A nanobody against an RloB-like protein: mutations across a helical epitope

The target was an RloB-like protein from Actinomycetes, and the sequence used may be only one domain of it. The nanobody covered a surface built mainly from two helices. One offers small and aliphatic side chains with a few polar groups between them; the other is more polar and charged. A neighbouring strand adds a lysine at the edge. Such a surface asks a binder for closely fitted apolar side chains in the middle and for hydrogen-bonding or charged groups around them.

No binding was measured: the structures are computed models, and each change in binding is read from how a structure prediction model rated the interface of that variant.

Target sequence: MAARRFPREGSGRRRGPVRRSARTLLIVCGSKETERQYLQGLRDHLRNPAVAVKVLGKACSPAQLVAYTIGQRDLADGYDEVWCVFDVDQFHDVDEAVIQARRAGIKVAVSNPCFEVWLLLHFADHRVHVETYKKLLPLLRKHVPAYDKTRVDFAAYRQGLKAAAERAESLDPTGDHHARNPSSGVWQLTNRMTDPDAP

Starting nanobody: DVQLVESGGGLVQAGGSLGLSCAASGTIGRILMVGWYRQAPGKQREMVATSFVNGGTIYADSAKGRFTISRDNAKNTVYLQMNSLKPEDTAVYYCNYNILKSPDDFDEYWGQGTQVTVSS

Computed backbone of the complex, before any changes:
Amino acid sequence: MAARRFPREGSGRRRGPVRRSARTLLIVCGSKETERQYLQGLRDHLRNPAVAVKVLGKACSPAQLVAYTIGQRDLADGYDEVWCVFDVDQFHDVDEAVIQARRAGIKVAVSNPCFEVWLLLHFADHRVHVETYKKLLPLLRKHVPAYDKTRVDFAAYRQGLKAAAERAESLDPTGDHHARNPSSGVWQLTNRMTDPDAP
Amino acid sequence: DVQLVESGGGLVQAGGSLGLSCAASGTIGRILMVGWYRQAPGKQREMVATSFVNGGTIYADSAKGRFTISRDNAKNTVYLQMNSLKPEDTAVYYCNYNILKSPDDFDEYWGQGTQVTVSS
Repeated sequence: MAARRFPREGSGRRRGPVRRSARTLLIVCGSKETERQYLQGLRDHLRNPAVAVKVLGKACSPAQLVAYTIGQRDLADGYDEVWCVFDVDQFHDVDEAVIQARRAGIKVAVSNPCFEVWLLLHFADHRVHVETYKKLLPLLRKHVPAYDKTRVDFAAYRQGLKAAAERAESLDPTGDHHARNPSSGVWQLTNRMTDPDAP
Repeated sequence: DVQLVESGGGLVQAGGSLGLSCAASGTIGRILMVGWYRQAPGKQREMVATSFVNGGTIYADSAKGRFTISRDNAKNTVYLQMNSLKPEDTAVYYCNYNILKSPDDFDEYWGQGTQVTVSS
């Protein structure tokens, strides 16, 4: 028997016999593997019954990703929150993509220069400018020697999640300063996945 | 599939104006994003103007205040009005469509390019 959309509660006690469904999050990532595997792994590890998370990945520019995300939201029954996850790296359309996402009511989690900054923050409080992915990679491999961007295992990062969020927030307290290097707004997204009732 | 036809290029004096158009035909799904790019000899292709499905627009700094992107959704046509043209605007201009083909995917289409030459 399929689970009912409205679980049973004591009748008449609340004036609202319908129990609210889990909060639904759509997350659309700018790569097919790295961000998606991490976020799917986090979702599966949390097993948070208050949150239903769908994670999509599409390898494209930030502006293309935002346009795609608008299309995906429009095709589905509504989501409570919609997020885009992308890097600053070599893209020239990041500022414009962020503006257009905000106009559409889409939240963004941007990492400068790349998502591996967020991964590194699970192990180290790195605050020094990181020019490229290539320069970041040895720093991350000190802690994850077999790191491979096509095969991300969330279990390797689980113990550092709280520290990563604190460090990332310290670098960018609002998640709105993607021009700062290093920075990552991913901490806001992981907080939403962990506690969707927080303000 | 989708075919793009660009028109409106040519030779113009500095300070003049040109209007480009790009019509899409064939199996047209939902248009997510349309835009104009340009490529001068020896340079990389760069965005000039982009229009999103929700009406939002982006312009390169070099185009702001001089160029206007617009679209006619009924005709599946995007336009670029270029005013106050400078010799630096000389390039091949390409239209770009991003069209949703299935719930989970979109395809990117490029026009053949149209030459714009601005003489001093």

Residues are numbered sequentially along each chain, not by an antibody scheme. In the starting model, the nanobody's Leu32, Met33, Phe52 and Val53 lay over the first helix, around target residues Ala63 to Ile70. Its Arg30 formed a salt bridge with target Asp74, and its Asn98 and Glu108 both hydrogen-bonded to target Gln64. Ile58 lay against Glu96 and Gln100 of the second helix, and Asp105 paired with Lys58 on the strand. This design was the first baseline.

Round 1. The mutation was p.Phe52His, in CDR2. Phe52 rested against target Ala63, Val66, Ala67 and Gln100, bridging the two helices. The change was predicted to be strongly harmful, and the baseline stood. The model no longer placed the nanobody with confidence, so no new contacts can be read. Histidine is smaller and more polar than phenylalanine, which probably suits this largely apolar site less well.

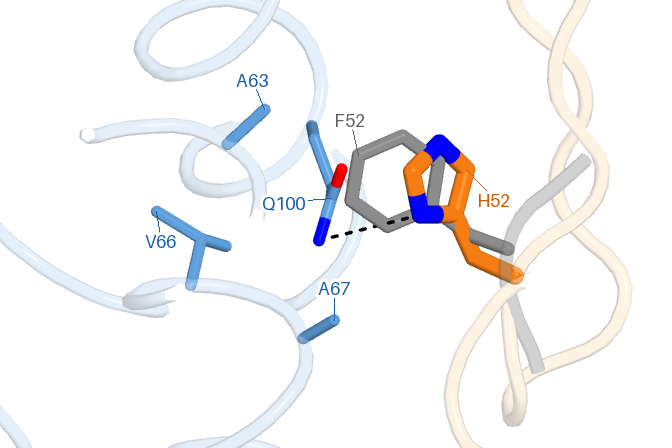
Close-up of p.Phe52His, with the old side chain in gray, the new one in orange and target residues Ala63, Val66, Ala67 and Gln100 in blue. Only one of the repeated predictions is pictured each time, with dashes for its possible hydrogen bonds; the description keeps to bonds found in a majority of the models.

Round 2. The mutation was p.Thr57Ile, also in CDR2, where the backbone of Thr57 hydrogen-bonded to target Gln100. The modelled interaction got stronger, and the variant became the baseline. The backbone bond survived, as it does not depend on the side chain. Nearby, Asn54 gained contact with Ile70, while Leu100 lost its contact with Leu75. These shifts do not clearly explain the gain.

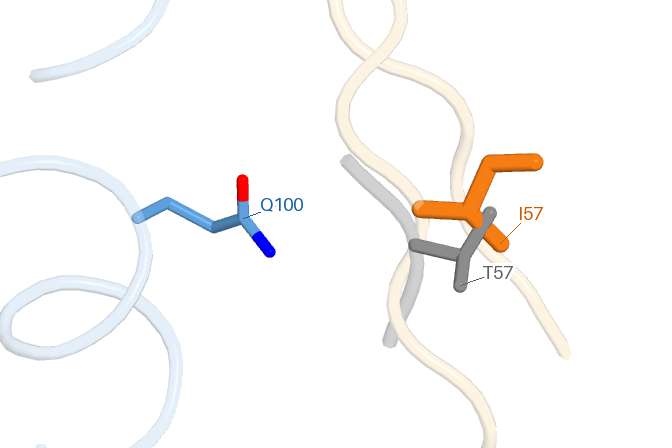
Close-up of p.Thr57Ile beside target Gln100.

Round 3. Two mutations were combined: p.Phe52Ala in CDR2 and p.Leu100Phe in CDR3. Phe52 still spanned Ala63, Val66, Ala67 and Gln100, while Leu100 now lay against target Tyr68. Together they were predicted to impair binding severely, and the baseline was kept. With no dependable placement, the two effects cannot be separated, though alanine would leave much of the space under Phe52 unfilled.

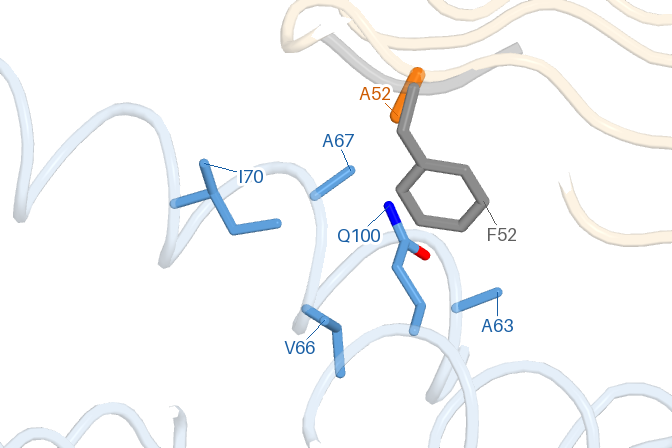
Close-up of p.Phe52Ala, with target residues Ala63, Val66, Ala67, Ile70 and Gln100.

Round 4. The mutation was p.Leu32Tyr, in CDR1. Leu32 touched target Ala67 and Tyr68. The modelled interaction became far weaker, so the baseline did not change. The predicted complex lost its defined arrangement. Tyrosine is larger than leucine and carries a hydroxyl group, and either feature may be hard to accommodate against this stretch of helix.

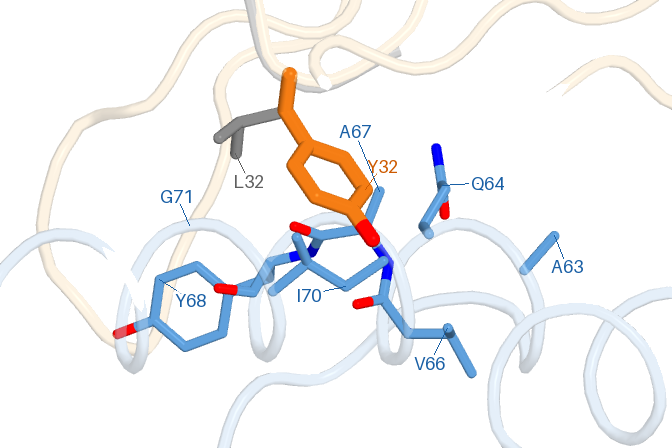
Close-up of p.Leu32Tyr laid onto the earlier design's pose, with target residues including Ala67, Tyr68 and Gly71.

Round 5. The mutation was p.Val53Leu, in CDR2, where Val53 met target Ile70. Adding a single carbon was predicted to be very harmful, and the variant was dropped. The model gave no trustworthy position for the new side chain. Since leucine is as apolar as valine, size is the likelier problem.

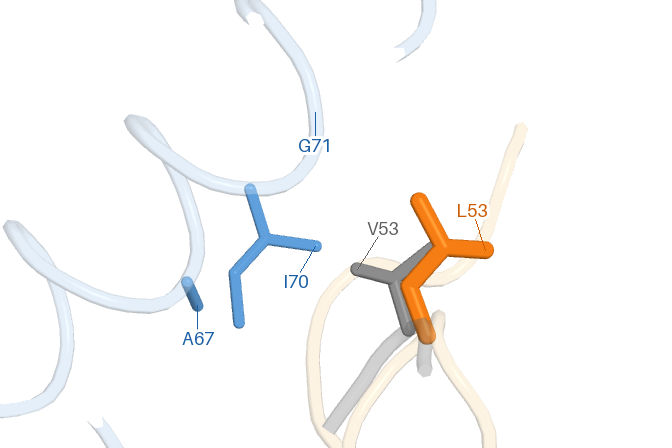
Close-up of p.Val53Leu, with target residues Ala67, Ile70 and Gly71.

Round 6. This round paired p.Leu32Val in CDR1 with p.Asn98Val in CDR3. Leu32 touched Ala67 and Tyr68, and Asn98 hydrogen-bonded to target Gln64. The pair was predicted to impair binding heavily, leaving the baseline in place. No reliable interface remained to inspect. Valine at position 98 cannot supply a side-chain hydrogen bond, and valine at 32 is shorter than leucine, but the round does not show which change mattered more.

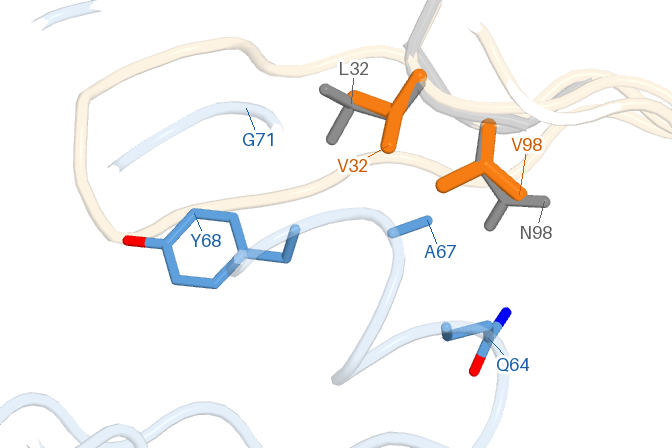
Close-up of p.Leu32Val and p.Asn98Val laid onto the earlier design's pose, with target residues Gln64, Ala67, Tyr68 and Gly71.

Round 7. Two CDR3 mutations were made together, p.Pro103Ser and p.Glu108Asn. The backbone of Pro103 hydrogen-bonded to target Gln72, and Glu108 hydrogen-bonded to Gln64. The double variant was predicted to be strongly harmful and was not carried forward. Its binding arrangement was uncertain, and the round alone could not assign the loss to either residue.

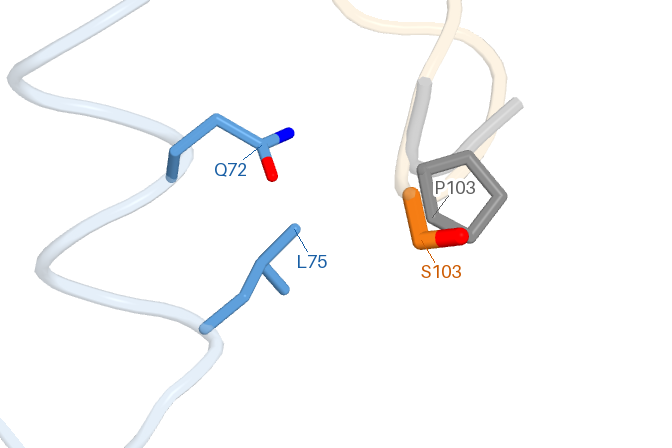
Close-up of p.Pro103Ser, with target residues Gln72 and Leu75.

Round 8. Here p.Glu108Asn was tested alone, again replacing the partner of target Gln64. On its own it was predicted to be very harmful, and the baseline held. Loss of Glu108 was therefore enough to cause a large drop, although the contribution of Pro103 stayed unknown. Asparagine is shorter and uncharged, so it may not replace the bond to Gln64; the uncertain model cannot confirm this.

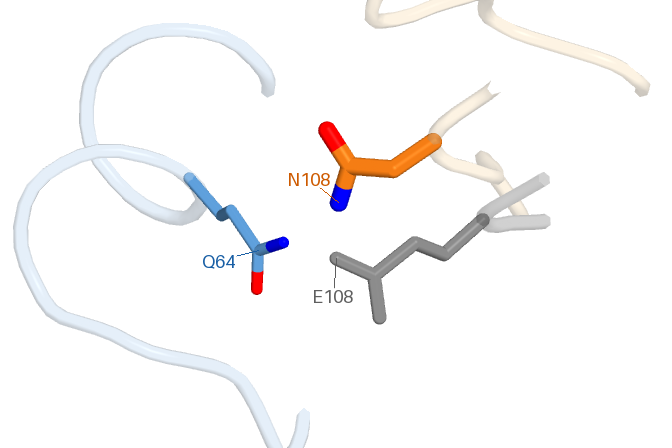
Close-up of p.Glu108Asn beside target Gln64.

Round 9. The mutation was p.Asn98Asp, at the CDR3 residue hydrogen-bonded to Gln64. The modelled interaction weakened greatly, and the baseline stayed. Yet the hydrogen bond to Gln64 was still present, so the listed contacts do not explain the loss. The new negative charge is the most obvious difference and a plausible cause.

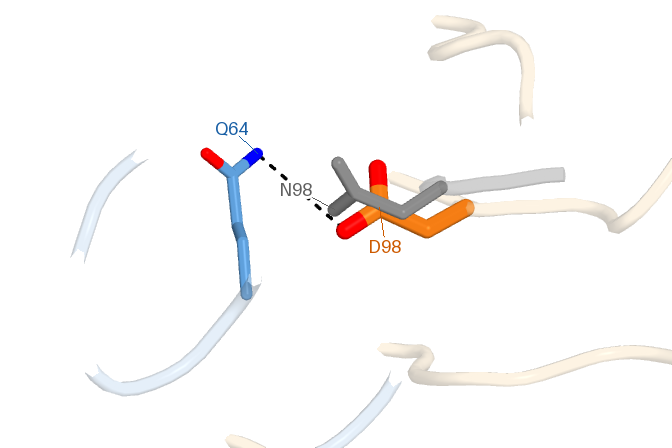
Close-up of p.Asn98Asp beside target Gln64.

Round 10. The mutations were p.Val53Phe in CDR2 and p.Pro103Glu in CDR3. Val53 touched Ile70, and the backbone of Pro103 bonded to Gln72. Together they were predicted to be severely harmful, and neither was kept. The placement was again unreliable. Phenylalanine is much larger than valine, in line with the earlier result for leucine at this position, but any effect of the glutamate remained mixed in.

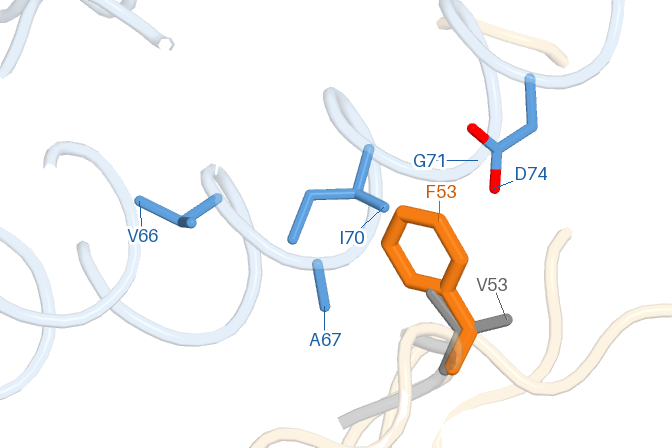
Close-up of p.Val53Phe laid onto the earlier design's pose, with target residues including Ala67, Ile70 and Gly71.

Round 11. The mutation was p.Ile58Asn, in CDR2. Ile58 lay against target Glu96 and Gln100, two polar residues. The change was predicted to improve binding, and the variant became the new baseline. Asn58 kept contact with both residues and added hydrogen bonds to their side chains and to the backbone of Glu96. The nanobody's Thr50 also bonded to Glu96, and Phe52 came to touch it. A polar side chain probably suits these neighbours better than isoleucine.

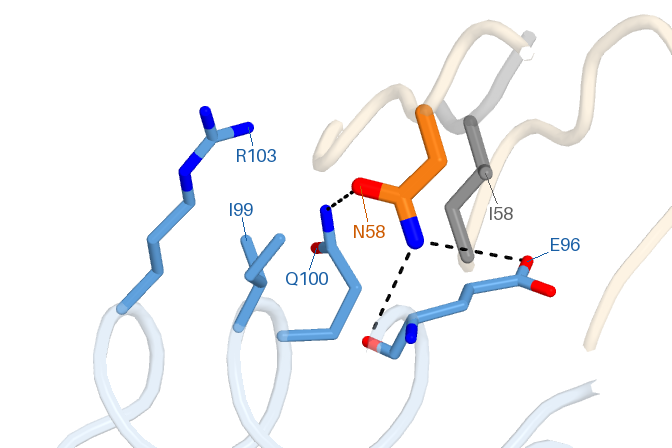
Close-up of p.Ile58Asn, with target residues Glu96, Ile99, Gln100 and Arg103.

Round 12. The mutation was p.Asp104Glu, in CDR3, where Asp104 made only marginal contact with target Lys58 and Tyr68. It was predicted to be harmless, with essentially no change, and the baseline was retained. The backbone of Glu104 hydrogen-bonded to Tyr68. Both residues carry the same negative charge, which may be why so little changed.

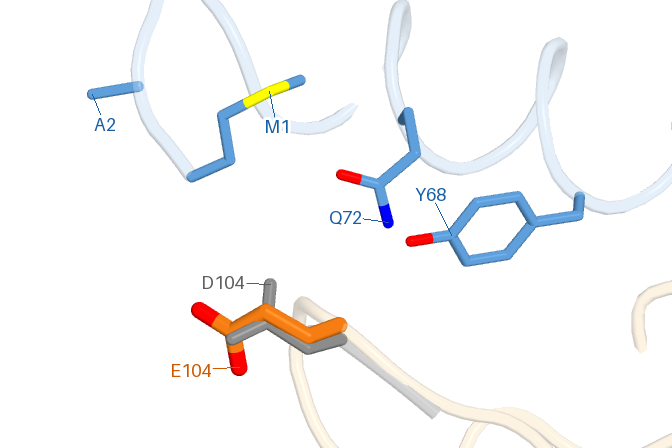
Close-up of p.Asp104Glu, with target residues Met1, Ala2, Tyr68 and Gln72.

Round 13. Two CDR2 mutations were combined, p.Phe52Leu and p.Gly56Ser. Phe52 contacted Ala63, Val66, Ala67, Glu96 and Gln100, while Gly56 only grazed Gln100. The modelled interaction got plainly weaker, and the baseline remained. Leu52 kept only Ala67 and Gln100. Ser56 hydrogen-bonded to Gln100 and Arg103, but Asn58 lost its hydrogen bonds to the side chains of Glu96 and Gln100. The smaller side chain at 52 may have cost contact, though the two mutations were not separated.

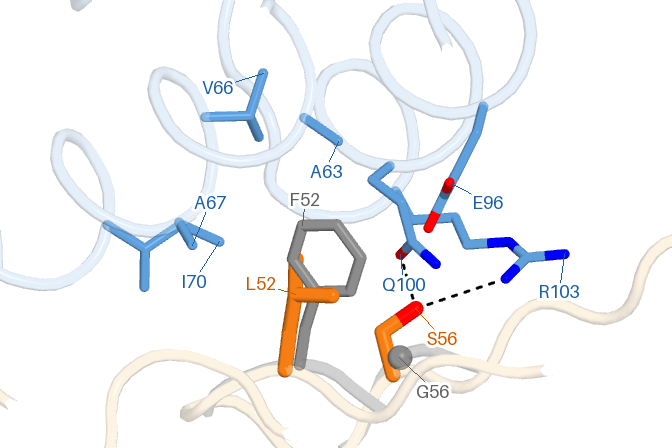
Close-up of p.Phe52Leu and p.Gly56Ser, with target residues including Ala67, Glu96, Gln100 and Arg103.

Round 14. The mutation was p.Leu100Lys, in CDR3, where Leu100 lay against target Tyr68. It was predicted to impair binding severely, and the baseline was unchanged. No settled pose emerged. Exchanging an apolar side chain for a charged one at this contact is a likely cause.

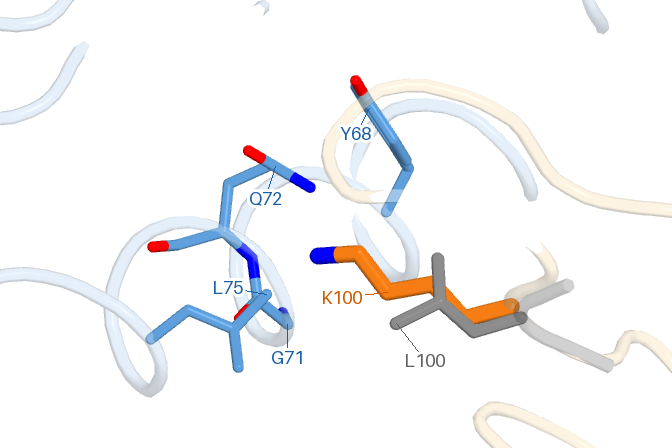
Close-up of p.Leu100Lys laid onto the earlier design's pose, with target residues Tyr68, Gly71, Gln72 and Leu75.

Round 15. The mutation was p.Gly56Glu, in CDR2, replacing the glycine that made slight contact with Gln100. It was predicted to make almost no difference, so the baseline was kept. Glu56 did form a salt bridge with target Arg103, as opposite charges would allow, yet this brought no net gain. The contacts do not show what offset it.

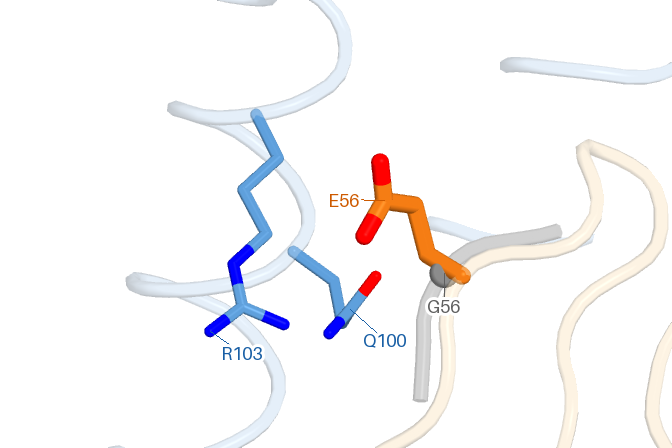
Close-up of p.Gly56Glu, with target residues Gln100 and Arg103.

Round 16. The mutation was p.Asn98Thr, once more at the CDR3 partner of Gln64. The modelled interaction became much weaker, and the variant was set aside. Thr98 lost the hydrogen bond and kept only a faint contact with Gln64. Phe52 also lost Glu96, while Met33 gained a contact with Ala67 and the backbone of Pro103 bonded to Tyr68. Threonine is smaller and lacks asparagine's amide group, which may account for the missing bond.

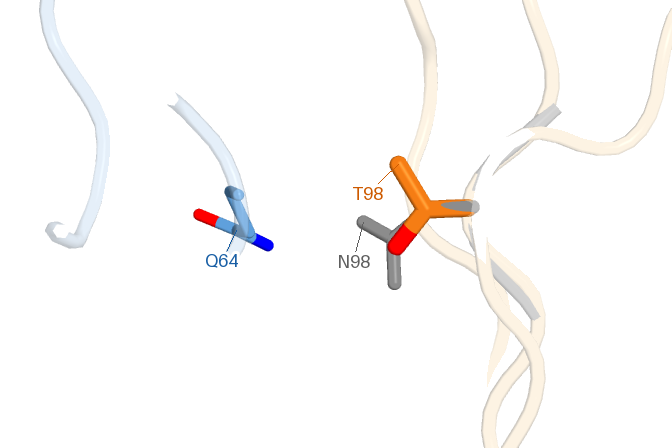
Close-up of p.Asn98Thr beside target Gln64.

Round 17. The mutations were p.Asn54Asp in CDR2 and p.Asp107Ser in CDR3. Asn54 touched target Ile70; Asp107 had no steady contact with the target. The pair was predicted to be helpful, and the double variant became the baseline. Asp54 kept Ile70, and its backbone hydrogen-bonded to Arg103. Leu32 and Leu100 both reached Gly71, and the backbone of Phe106 bonded to Lys58. Against this, Phe52 lost Glu96, Asn58 lost its side-chain bond to Glu96, and Asp105 lost its salt bridge with Lys58. A negative charge near Arg103 may have helped, but the two mutations cannot be credited separately.

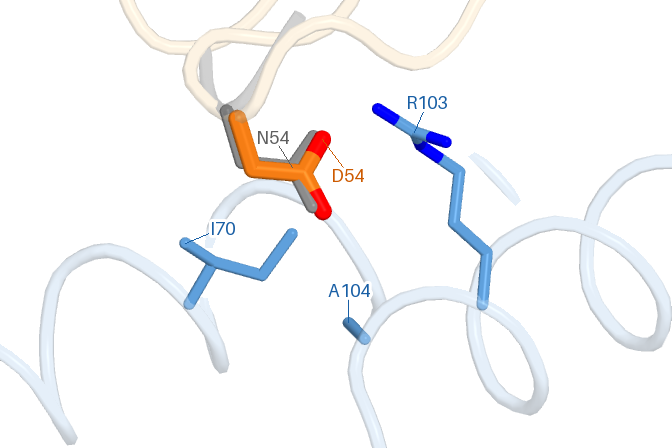
Close-up of p.Asn54Asp, with target residues Ile70, Arg103 and Ala104.

Round 18. The mutations were p.Leu32Phe in CDR1 and p.Ile57Arg in CDR2. Leu32 touched Ala67 and Gly71, and Ile57 made little contact with Gln100. Together they were predicted to be highly detrimental, and the baseline stood. The model could not place the variant confidently. Phenylalanine is bulkier than leucine, which may be a problem here as it may have been for tyrosine, but the arginine could also have contributed.

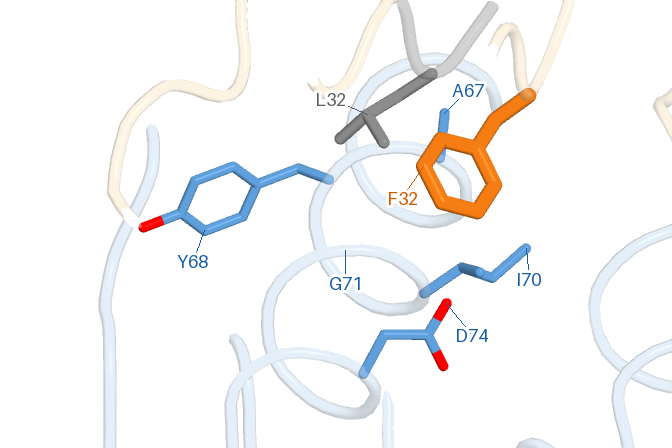
Close-up of p.Leu32Phe, with target residues including Ala67, Tyr68, Ile70 and Gly71.

The best design overall was therefore the one from round 17, carrying p.Asn54Asp, p.Thr57Ile, p.Ile58Asn and p.Asp107Ser. Its predicted interaction was far stronger than that of the starting nanobody, and its modelled interface was confident.

Final nanobody: DVQLVESGGGLVQAGGSLGLSCAASGTIGRILMVGWYRQAPGKQREMVATSFVDGGINYADSAKGRFTISRDNAKNTVYLQMNSLKPEDTAVYYCNYNILKSPDDFSEYWGQGTQVTVSS

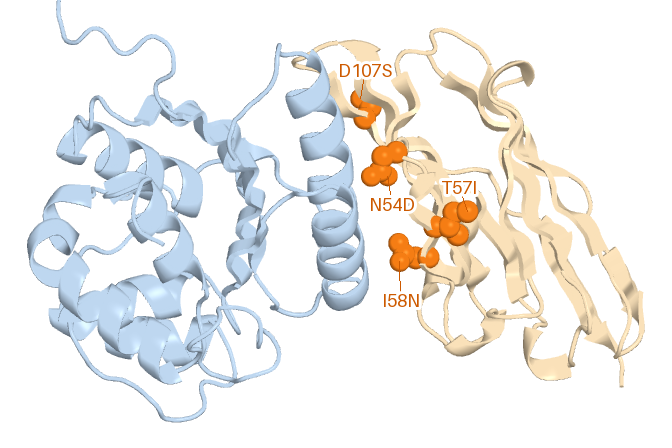
The whole final complex, with the target in pale blue, the nanobody in pale orange and the side chains that differ from the start as orange spheres.

What this target wants from a binder

The predictions favor closely fitted apolar side chains over the first helix. Position 52 favored phenylalanine: histidine alone was harmful, and alanine and leucine failed in combinations. Position 53 favored valine, since leucine alone was too much and phenylalanine fared no better in a pair. Leucine was preferred at 32, where tyrosine alone was harmful, and at 100, where lysine was.

Around target Gln64, the predictions favor asparagine at 98 and glutamate at 108. Asp98 shows that keeping a hydrogen bond is not always enough. Over the second helix, a polar side chain at 58 suits Glu96 and Gln100, while isoleucine at 57 was favored over threonine for reasons the contacts leave unclear. Aspartate at 54 looks promising near Arg103, but it was tested only alongside p.Asp107Ser, and a salt bridge to the same arginine from position 56 added nothing. Pro103 was changed only in combinations, so its own importance is unsettled.

The changes to avoid are resized side chains at the apolar contacts, charge at positions 98 and 100, and the loss of Glu108. All of this remains a set of predictions until binding is measured.